# Designing a minibinder for a HAD superfamily hydrolase

The target is a HAD superfamily hydrolase from Paucilactobacillus suebicus.

Target sequence: MIKHIFSDMDGTLLNSGHKISDITIQFVRESNIPFTLVSGRAPQQMEEHINLLGLDSPQIGFNGGIIFSIKNNGSLHVLKESPMDINVCKNLLYILGVNFPEASLCFFDEYNCFTFKIDEGINMFREVSPQNPIIADINSFFSKNRKILKVTVICPKQNLIDKIISLLNSINLKTPI

Starting binder sequence: MRRLRRRVLRVVRLNGVEVVFARLDDGSEATFLRRDGREILELRRYRSGLYELTAYNINLLLDFEFTDDRLEITRPRR

A model of the two together, with the target as the first chain:
Amino acid sequence: MIKHIFSDMDGTLLNSGHKISDITIQFVRESNIPFTLVSGRAPQQMEEHINLLGLDSPQIGFNGGIIFSIKNNGSLHVLKESPMDINVCKNLLYILGVNFPEASLCFFDEYNCFTFKIDEGINMFREVSPQNPIIADINSFFSKNRKILKVTVICPKQNLIDKIISLLNSINLKTPI
Amino acid sequence: MRRLRRRVLRVVRLNGVEVVFARLDDGSEATFLRRDGREILELRRYRSGLYELTAYNINLLLDFEFTDDRLEITRPRR
Repeated sequence: MIKHIFSDMDGTLLNSGHKISDITIQFVRESNIPFTLVSGRAPQQMEEHINLLGLDSPQIGFNGGIIFSIKNNGSLHVLKESPMDINVCKNLLYILGVNFPEASLCFFDEYNCFTFKIDEGINMFREVSPQNPIIADINSFFSKNRKILKVTVICPKQNLIDKIISLLNSINLKTPI
Repeated sequence: MRRLRRRVLRVVRLNGVEVVFARLDDGSEATFLRRDGREILELRRYRSGLYELTAYNINLLLDFEFTDDRLEITRPRR
């Protein structure tokens, strides 16, 4: 007896066209089995799929960083979240921005995607993971009380990723610099 | 039946941390770190050649110290 279905949205539920098949939609909508999507995506990037499947129950975004539901009026209801240490996030974003200006950065709260600039990497990333980032200024962004649930670095080259990983291996993100 | 999406190719377990190598249905490859059943860090290579390094749940990452060879993007040997 299946008591609850947890489905990885990007890898299991979406076909090669990034759509949910009609047969899957019908099964989920007509099933009495509880159904929870799990994804690395932000809630806003999951909303269309949640609505299509008729899900009004808790769902899991940011690979466990948020538990949320979408209300009938379309509003986000946050049940639980695990934000990153904000000083670690600030240090990470600053170090990456200074040392790797050719990389593109995205960072997310529960509602929005942010970046420091719209560059080629952001545009390429939007082709594989659609989102509408808001341009933020690093100095003024962190002067407010903020939550960050996900940080993403976009690179066109393997060797740049290798350099980033090497730098991260060599620093302590907890300690203010 | 289950949708086959993330094809796990290899798992390496080190002191309560899993390093997982997988292929995804869109043809991308991923290497990710898991601790306590939660992904902390993921490195993904898209078919287009784009690389994405993502940190989730960074509070769990604060207790994990990188080593020189802990996280890499490699396609597992065929």

All structures and binding outcomes here come from computation, not from experiment.

## Binder helix 1 and strand 5

Trial 1. The starting design is the first incumbent, the best so far, on which each replacement is made and judged. Its Leu62, in helix 1, rests against target Val88 and Lys174. What does Leu62Met do?

Result: Predicted affinity is lower, and leucine stays. The variant cannot be placed reliably on the target. Methionine is also hydrophobic, so leucine's branched shape may matter here.

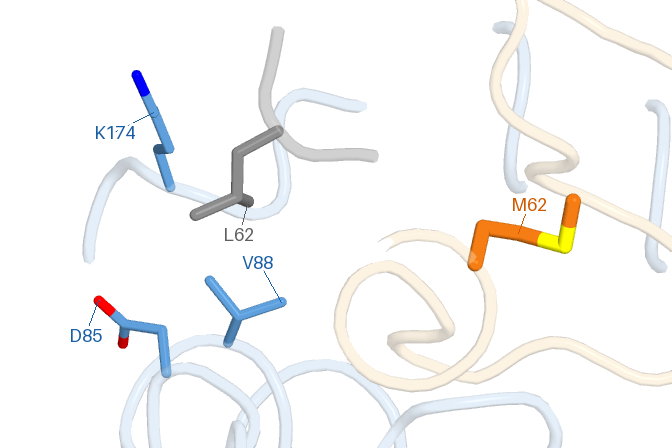
Leu62Met overlaid on the incumbent's pose, with the old side chain gray, the new one orange, and target Asp85, Val88 and Lys174 blue. The close-ups each come from a single predicted structure, whose polar contacts are dashed; the text goes by what most predictions agree on, which may be fewer bonds.

Trial 2. Binder Leu53, in strand 5, shares a backbone hydrogen bond with target Val153. How does Leu53Arg fare?

Result: Computed binding goes down, so the incumbent stands. No dependable binding arrangement emerges. The nearby target surface is largely hydrophobic and probably accommodates a charged side chain poorly.

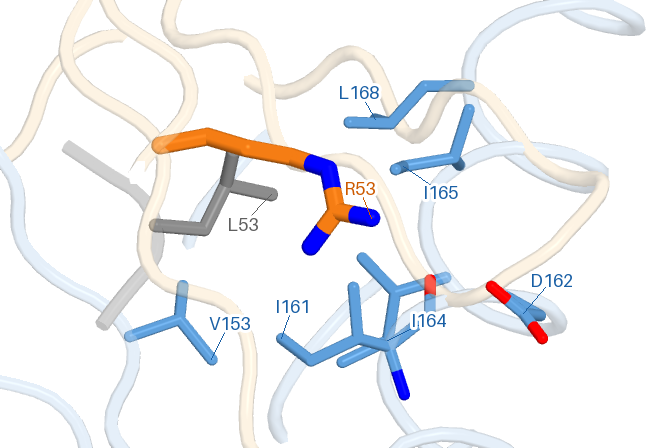
Leu53Arg overlaid on the incumbent's pose, near target Val153, Ile161, Ile165 and Leu168.

Trial 3. Next along the strand, binder Glu52 lies against target Phe125, Thr152 and Ile154. What follows from Glu52Met?

Result: Predicted affinity increases, and this variant becomes the incumbent. Methionine meets the same residues, plausibly suiting this mostly nonpolar patch because it has no charge to pull out of water. Elsewhere, binder Asp63 forms a salt bridge with target Lys174, which binder Leu62 stops touching.

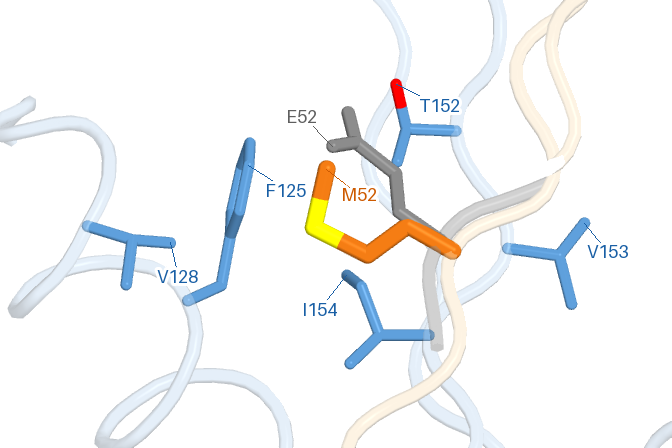
Glu52Met beside target Phe125, Thr152 and Ile154.

Trial 4. Binder Leu60, in helix 1, has no consistent contact with the target. Does Leu60Thr make a difference?

Result: It brings a predicted loss and is dropped. Threonine finds no regular partner either, so contacts do not explain the outcome. Its beta-branched side chain is generally less suited to helices and might weaken the binder's fold.

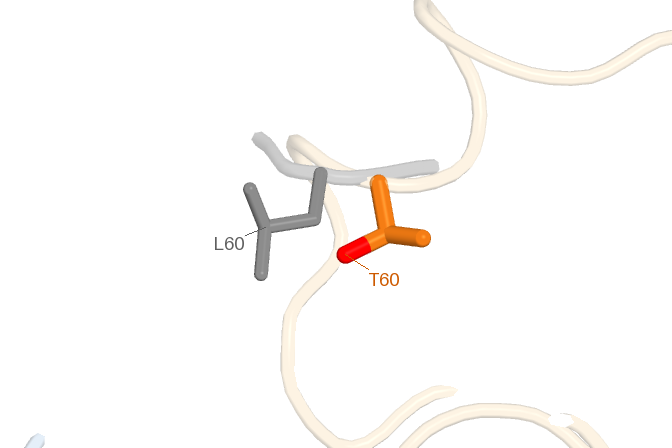
Leu60Thr, with no target residue close enough to show.

Trial 5. In the incumbent, binder Leu62 now leans on target Leu173. What is the effect of Leu62Glu?

Result: Predicted affinity is far lower, and the incumbent is kept. The variant's placement is uncertain. Together with the methionine trial, this suggests that the site prefers a branched hydrocarbon and tolerates a negative charge especially badly.

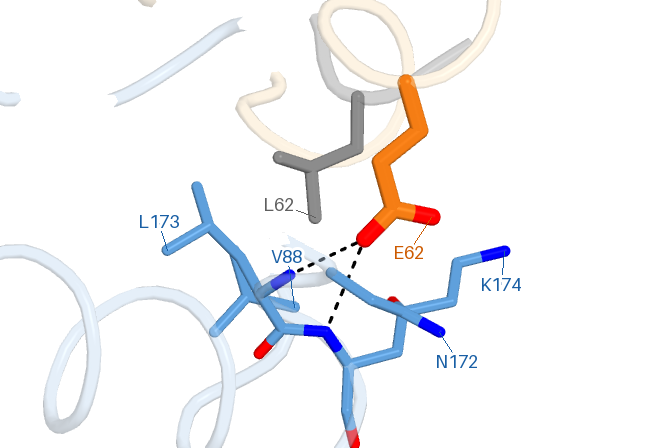
Leu62Glu with target Val88, Leu173 and Lys174.

Trial 6. Binder Leu53 still pairs through its backbone with target Val153. How does the aromatic replacement Leu53Tyr compare?

Result: It is predicted to destabilize the complex greatly, so leucine remains. No reliable bound structure is obtained. Tyrosine and arginine are both larger and more polar than leucine, and either property could disturb the strand pairing.

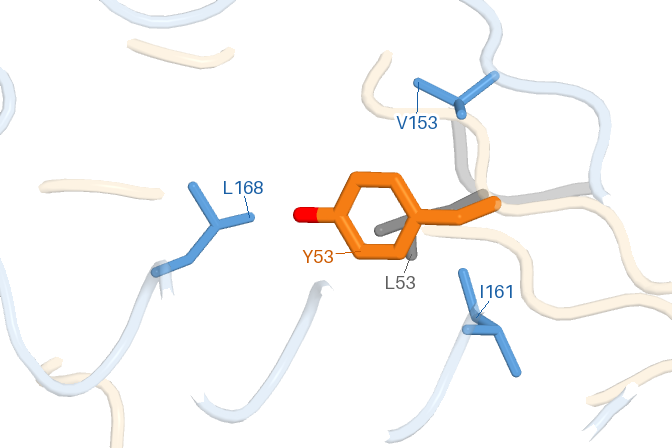
Leu53Tyr near target Val153, Ile161 and Leu168.

Trial 7. Binder Tyr56, in strand 5, nestles among target Gly40, Phe62, Asn63 and Lys150. What happens with Tyr56Ile?

Result: Computed binding goes down sharply, and tyrosine is retained. The variant's position is too uncertain to assign contacts. Isoleucine probably lacks the reach and flat face needed to span this patch.

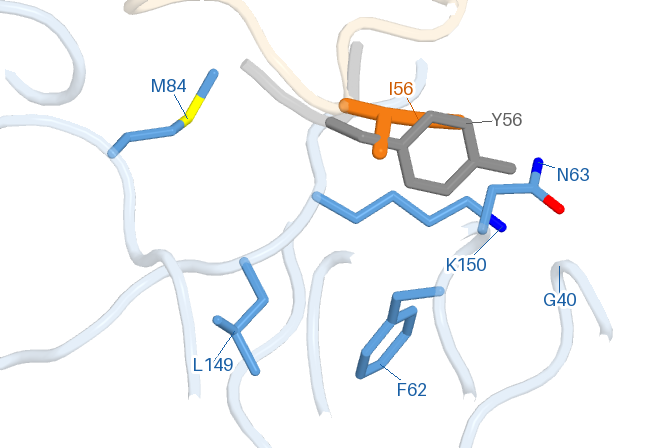
Tyr56Ile among target Gly40, Phe62, Asn63 and Lys150.

## The strands, loop and helix around binder strand 5

Trial 8. Binder Leu43, in strand 4, touches Ile161 on a target helix. What comes of Leu43Val?

Result: The predicted loss is large, and the incumbent holds. Valine makes no lasting target contact, presumably because it is too short to reach Ile161. Binder Leu62 regains its contact with target Lys174, which evidently does not compensate.

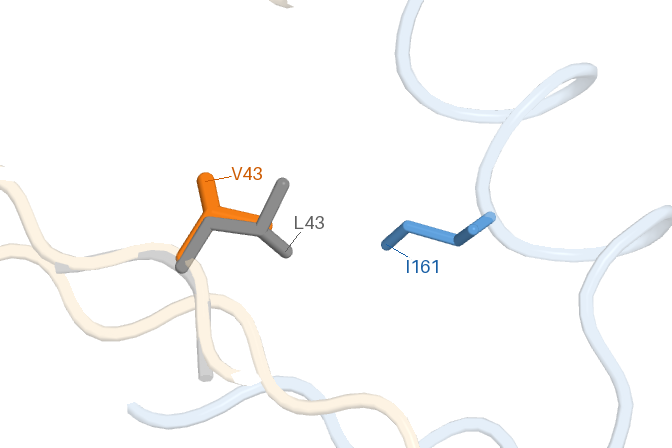
Leu43Val opposite target Ile161.

Trial 9. Binder Arg2, in the N-terminal loop, has no regular partner on the target. How does Arg2Gln perform?

Result: Predicted affinity is about the same, so arginine stays. Glutamine settles against target Thr12, but a contact from a potentially mobile chain end may be worth little.

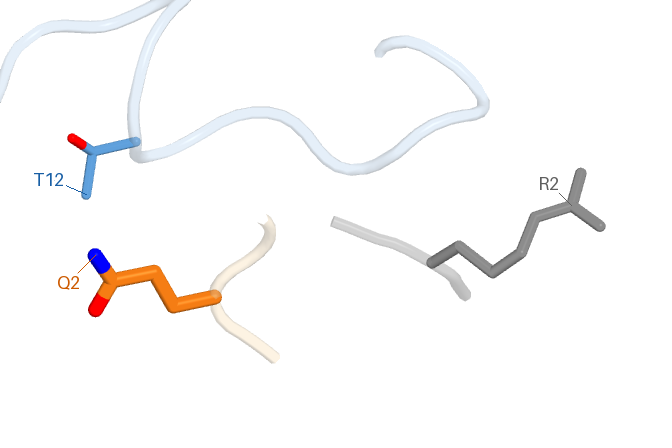
Arg2Gln beside target Thr12, with the incumbent overlaid on the new pose.

Trial 10. Binder Ile58, in helix 1, sits against target Met84, Val88 and Leu92. What does Ile58Glu do to the complex?

Result: Predicted affinity decreases steeply, and the replacement is discarded. The variant has no trustworthy docked position. All three of isoleucine's partners are hydrophobic, so burying a carboxylate among them would probably be costly.

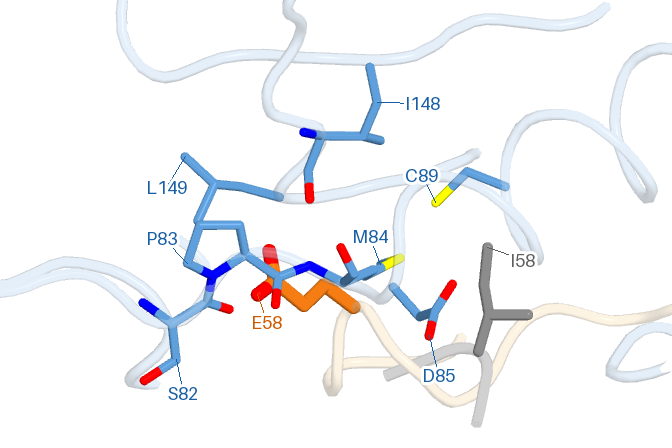
Ile58Glu overlaid on the incumbent's pose, near target Met84, Asp85, Cys89 and Leu149.

Trial 11. Binder Glu39, in strand 4, only grazes target Asn63 in the incumbent. Does Glu39Leu change the prediction?

Result: Computed binding is essentially level, and glutamate is kept. Leucine rests against target Asn63, and binder Tyr56 gains a hydrogen bond to that residue. The salt bridge between binder Asp63 and target Lys174 disappears, so the changes may cancel.

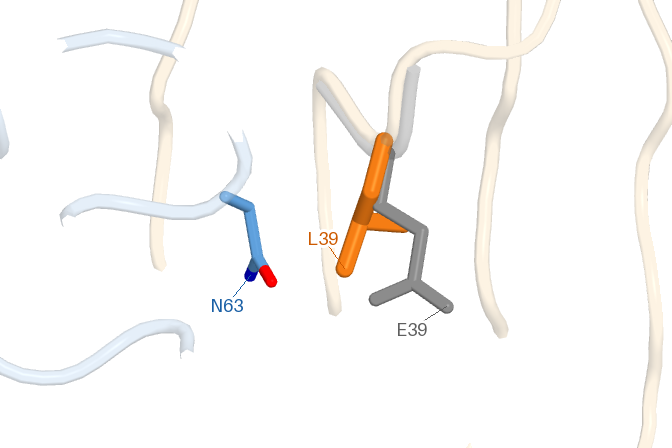
Glu39Leu next to target Asn63.

Trial 12. Binder Phe64, in strand 6, makes no persistent target contact. What is the outcome of Phe64Arg?

Result: Predicted affinity is lower, leaving the incumbent in place. Arginine just brushes target Lys174, and the binder shifts. Binder Asn59 gains contacts with target Pro83 and Met84, and binder Leu62 takes over from Ile58 against target Val88. Binder Asp63 loses its salt bridge, and binder Phe66 its backbone hydrogen bond to target Asn169. The phenylalanine may help hold these binder elements in position.

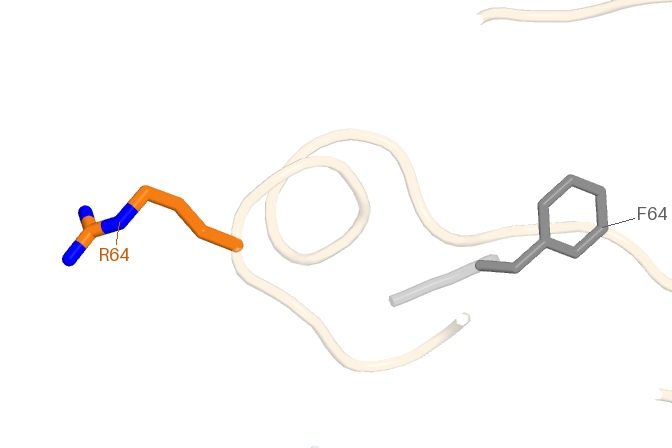
Phe64Arg with the incumbent overlaid on the new pose and no target residue near enough to show.

## Along binder strand 5 and at the N-terminal loop

Trial 13. Binder Asn57, where strand 5 meets helix 1, lightly touches target Met84. How does Asn57Asp fare?

Result: Computed binding goes up, and Asn57Asp joins Glu52Met in the incumbent. Aspartate's contact with target Met84 is just as faint and does not explain the outcome. Binder Arg38 now meets target Gly64 and binder Met52 reaches target Val128, while binder Asp63 loses its salt bridge to target Lys174. A subtle adjustment across the interface may be responsible.

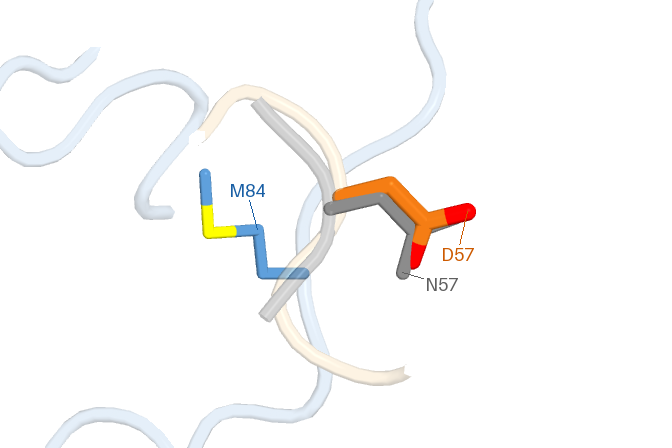
Asn57Asp beside target Met84.

Trial 14. Binder Asp57 only skims target Met84. What happens with Asp57Tyr?

Result: Predicted affinity decreases greatly, so aspartate stays. Tyrosine lies against target Asn63, Gly64 and Gly65 and hydrogen-bonds to their backbone. Binder Asn59 and Phe66 gain contacts with target Asp85 and Asn169, respectively, but the contacts gained in the previous trial vanish. The bulky ring may seat the binder less favorably despite its added interactions.

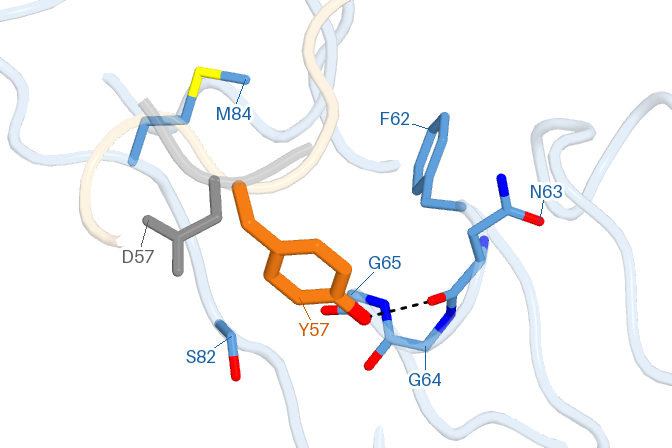
Asp57Tyr with target Asn63, Gly64, Gly65 and Met84.

Trial 15. Binder Leu53 retains its backbone hydrogen bond to target Val153. How does Leu53Tyr behave now that the binder carries Asp57?

Result: Again there is a large predicted loss, and leucine is kept. The variant still cannot be positioned with confidence. The repeat suggests a local mismatch that the replacement at binder position 57 does not relieve.

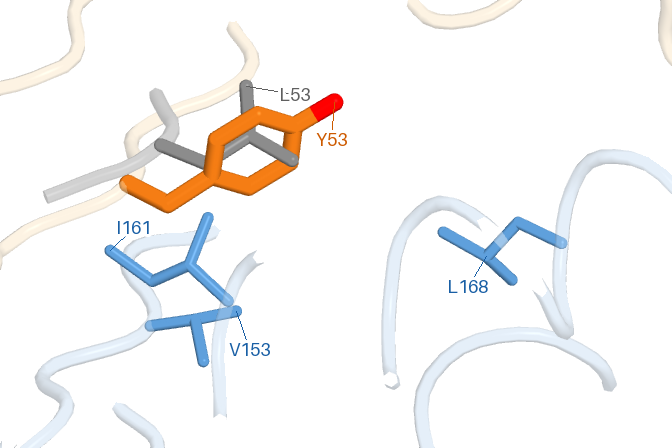
Leu53Tyr alongside target Val153, Ile161 and Leu168.

Trial 16. Binder Leu50, in strand 5, contacts target Met124. What is the effect of Leu50Phe?

Result: It is predicted to stabilize the complex and is carried into the incumbent. Phenylalanine keeps target Met124 and also reaches target Glu120, Ile154 and Pro156. Binder Tyr46 and Met52 now touch target Met124 too, although Met52 leaves target Val128. The broader ring probably fills out a hydrophobic cluster.

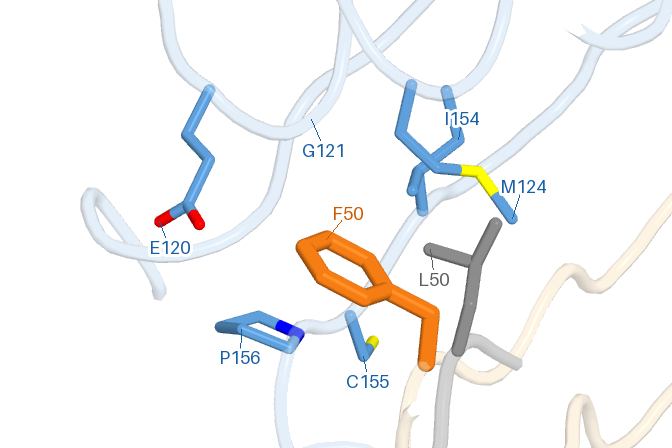
Leu50Phe among target Glu120, Met124, Ile154 and Pro156.

Trial 17. Binder Leu4, in the N-terminal loop, makes glancing contact with target Asp10 and Gly11. What does Leu4Phe bring?

Result: Predicted affinity hardly changes, and the incumbent stands. Phenylalanine has no sustained target contact, so its extra surface apparently goes unused.

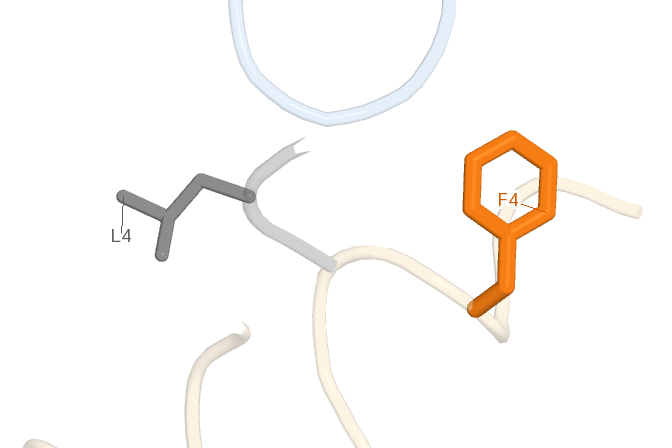
Leu4Phe with the incumbent overlaid on the new pose and no target residue within drawing range.

Trial 18. Binder Tyr51, in strand 5, pairs backbones with target Cys155, lies against target Lys157, Gln158 and Ile161, and hydrogen-bonds to Gln158. How does Tyr51Lys compare?

Result: Computed binding goes far down, and tyrosine stays. Lysine holds no stable target contact, and the binder moves. Binder Glu39 loses a backbone hydrogen bond to target Asn63, while binder Tyr46 and Met52 part from target Met124. The tyrosine likely anchors this end of the strand in a way that a flexible, charged chain cannot.

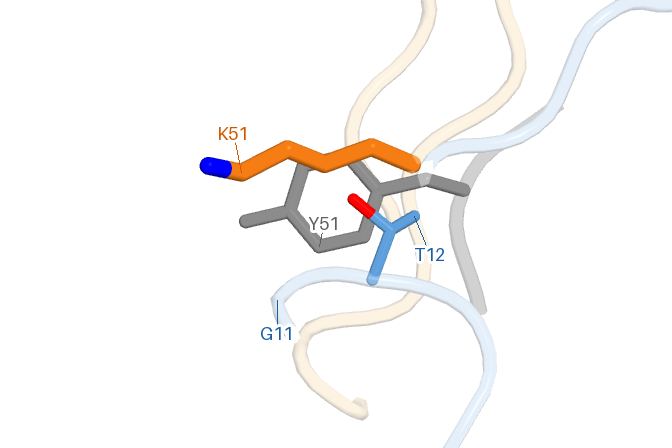
Tyr51Lys near target Gly11 and Thr12, with the incumbent overlaid on the new pose.

## The interface as a whole

The best design carries Leu50Phe/Glu52Met/Asn57Asp. Its predicted affinity is far higher than that of the starting design, and its interface is modelled with confidence.

Final binder sequence: MRRLRRRVLRVVRLNGVEVVFARLDDGSEATFLRRDGREILELRRYRSGFYMLTAYDINLLLDFEFTDDRLEITRPRR

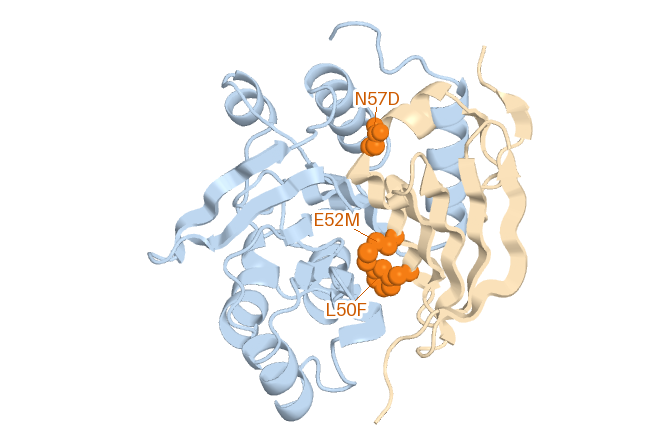
The final complex, with the target pale blue, the binder pale orange, and the side chains of Leu50Phe/Glu52Met/Asn57Asp as orange spheres.

The predictions favor a binder that lays a strand alongside one of the target's, with the backbones of binder Tyr51, Leu53 and Ala55 bonded to target Cys155, Val153 and Val151. Along that strand, they favor large nonpolar side chains, Phe50 and Met52, over the target patch formed by Met124, Phe125 and Ile154. Tyrosines at binder positions 51 and 56 appear to anchor the two ends, one near target Gln158 and the other near target Phe62.

Around this core, the predictions favor aliphatic side chains: binder Leu43 against target Ile161, and binder Ile58 and Leu62 around target Val88. Leucine is also preferred at binder position 53. At position 57, aspartate does best of the residues tried, though the reason is unclear.

To preserve predicted affinity, avoid the charged replacements tried at binder positions 51, 53, 58 and 62, tyrosine at 53 or 57, shorter side chains at 43 or 56, and methionine at 62. Binder Leu60 and Phe64 are worth keeping even without direct target contacts, possibly because they support the fold. The replacements at binder positions 2, 4 and 39 make little computed difference, and all the predicted gains come from strand 5.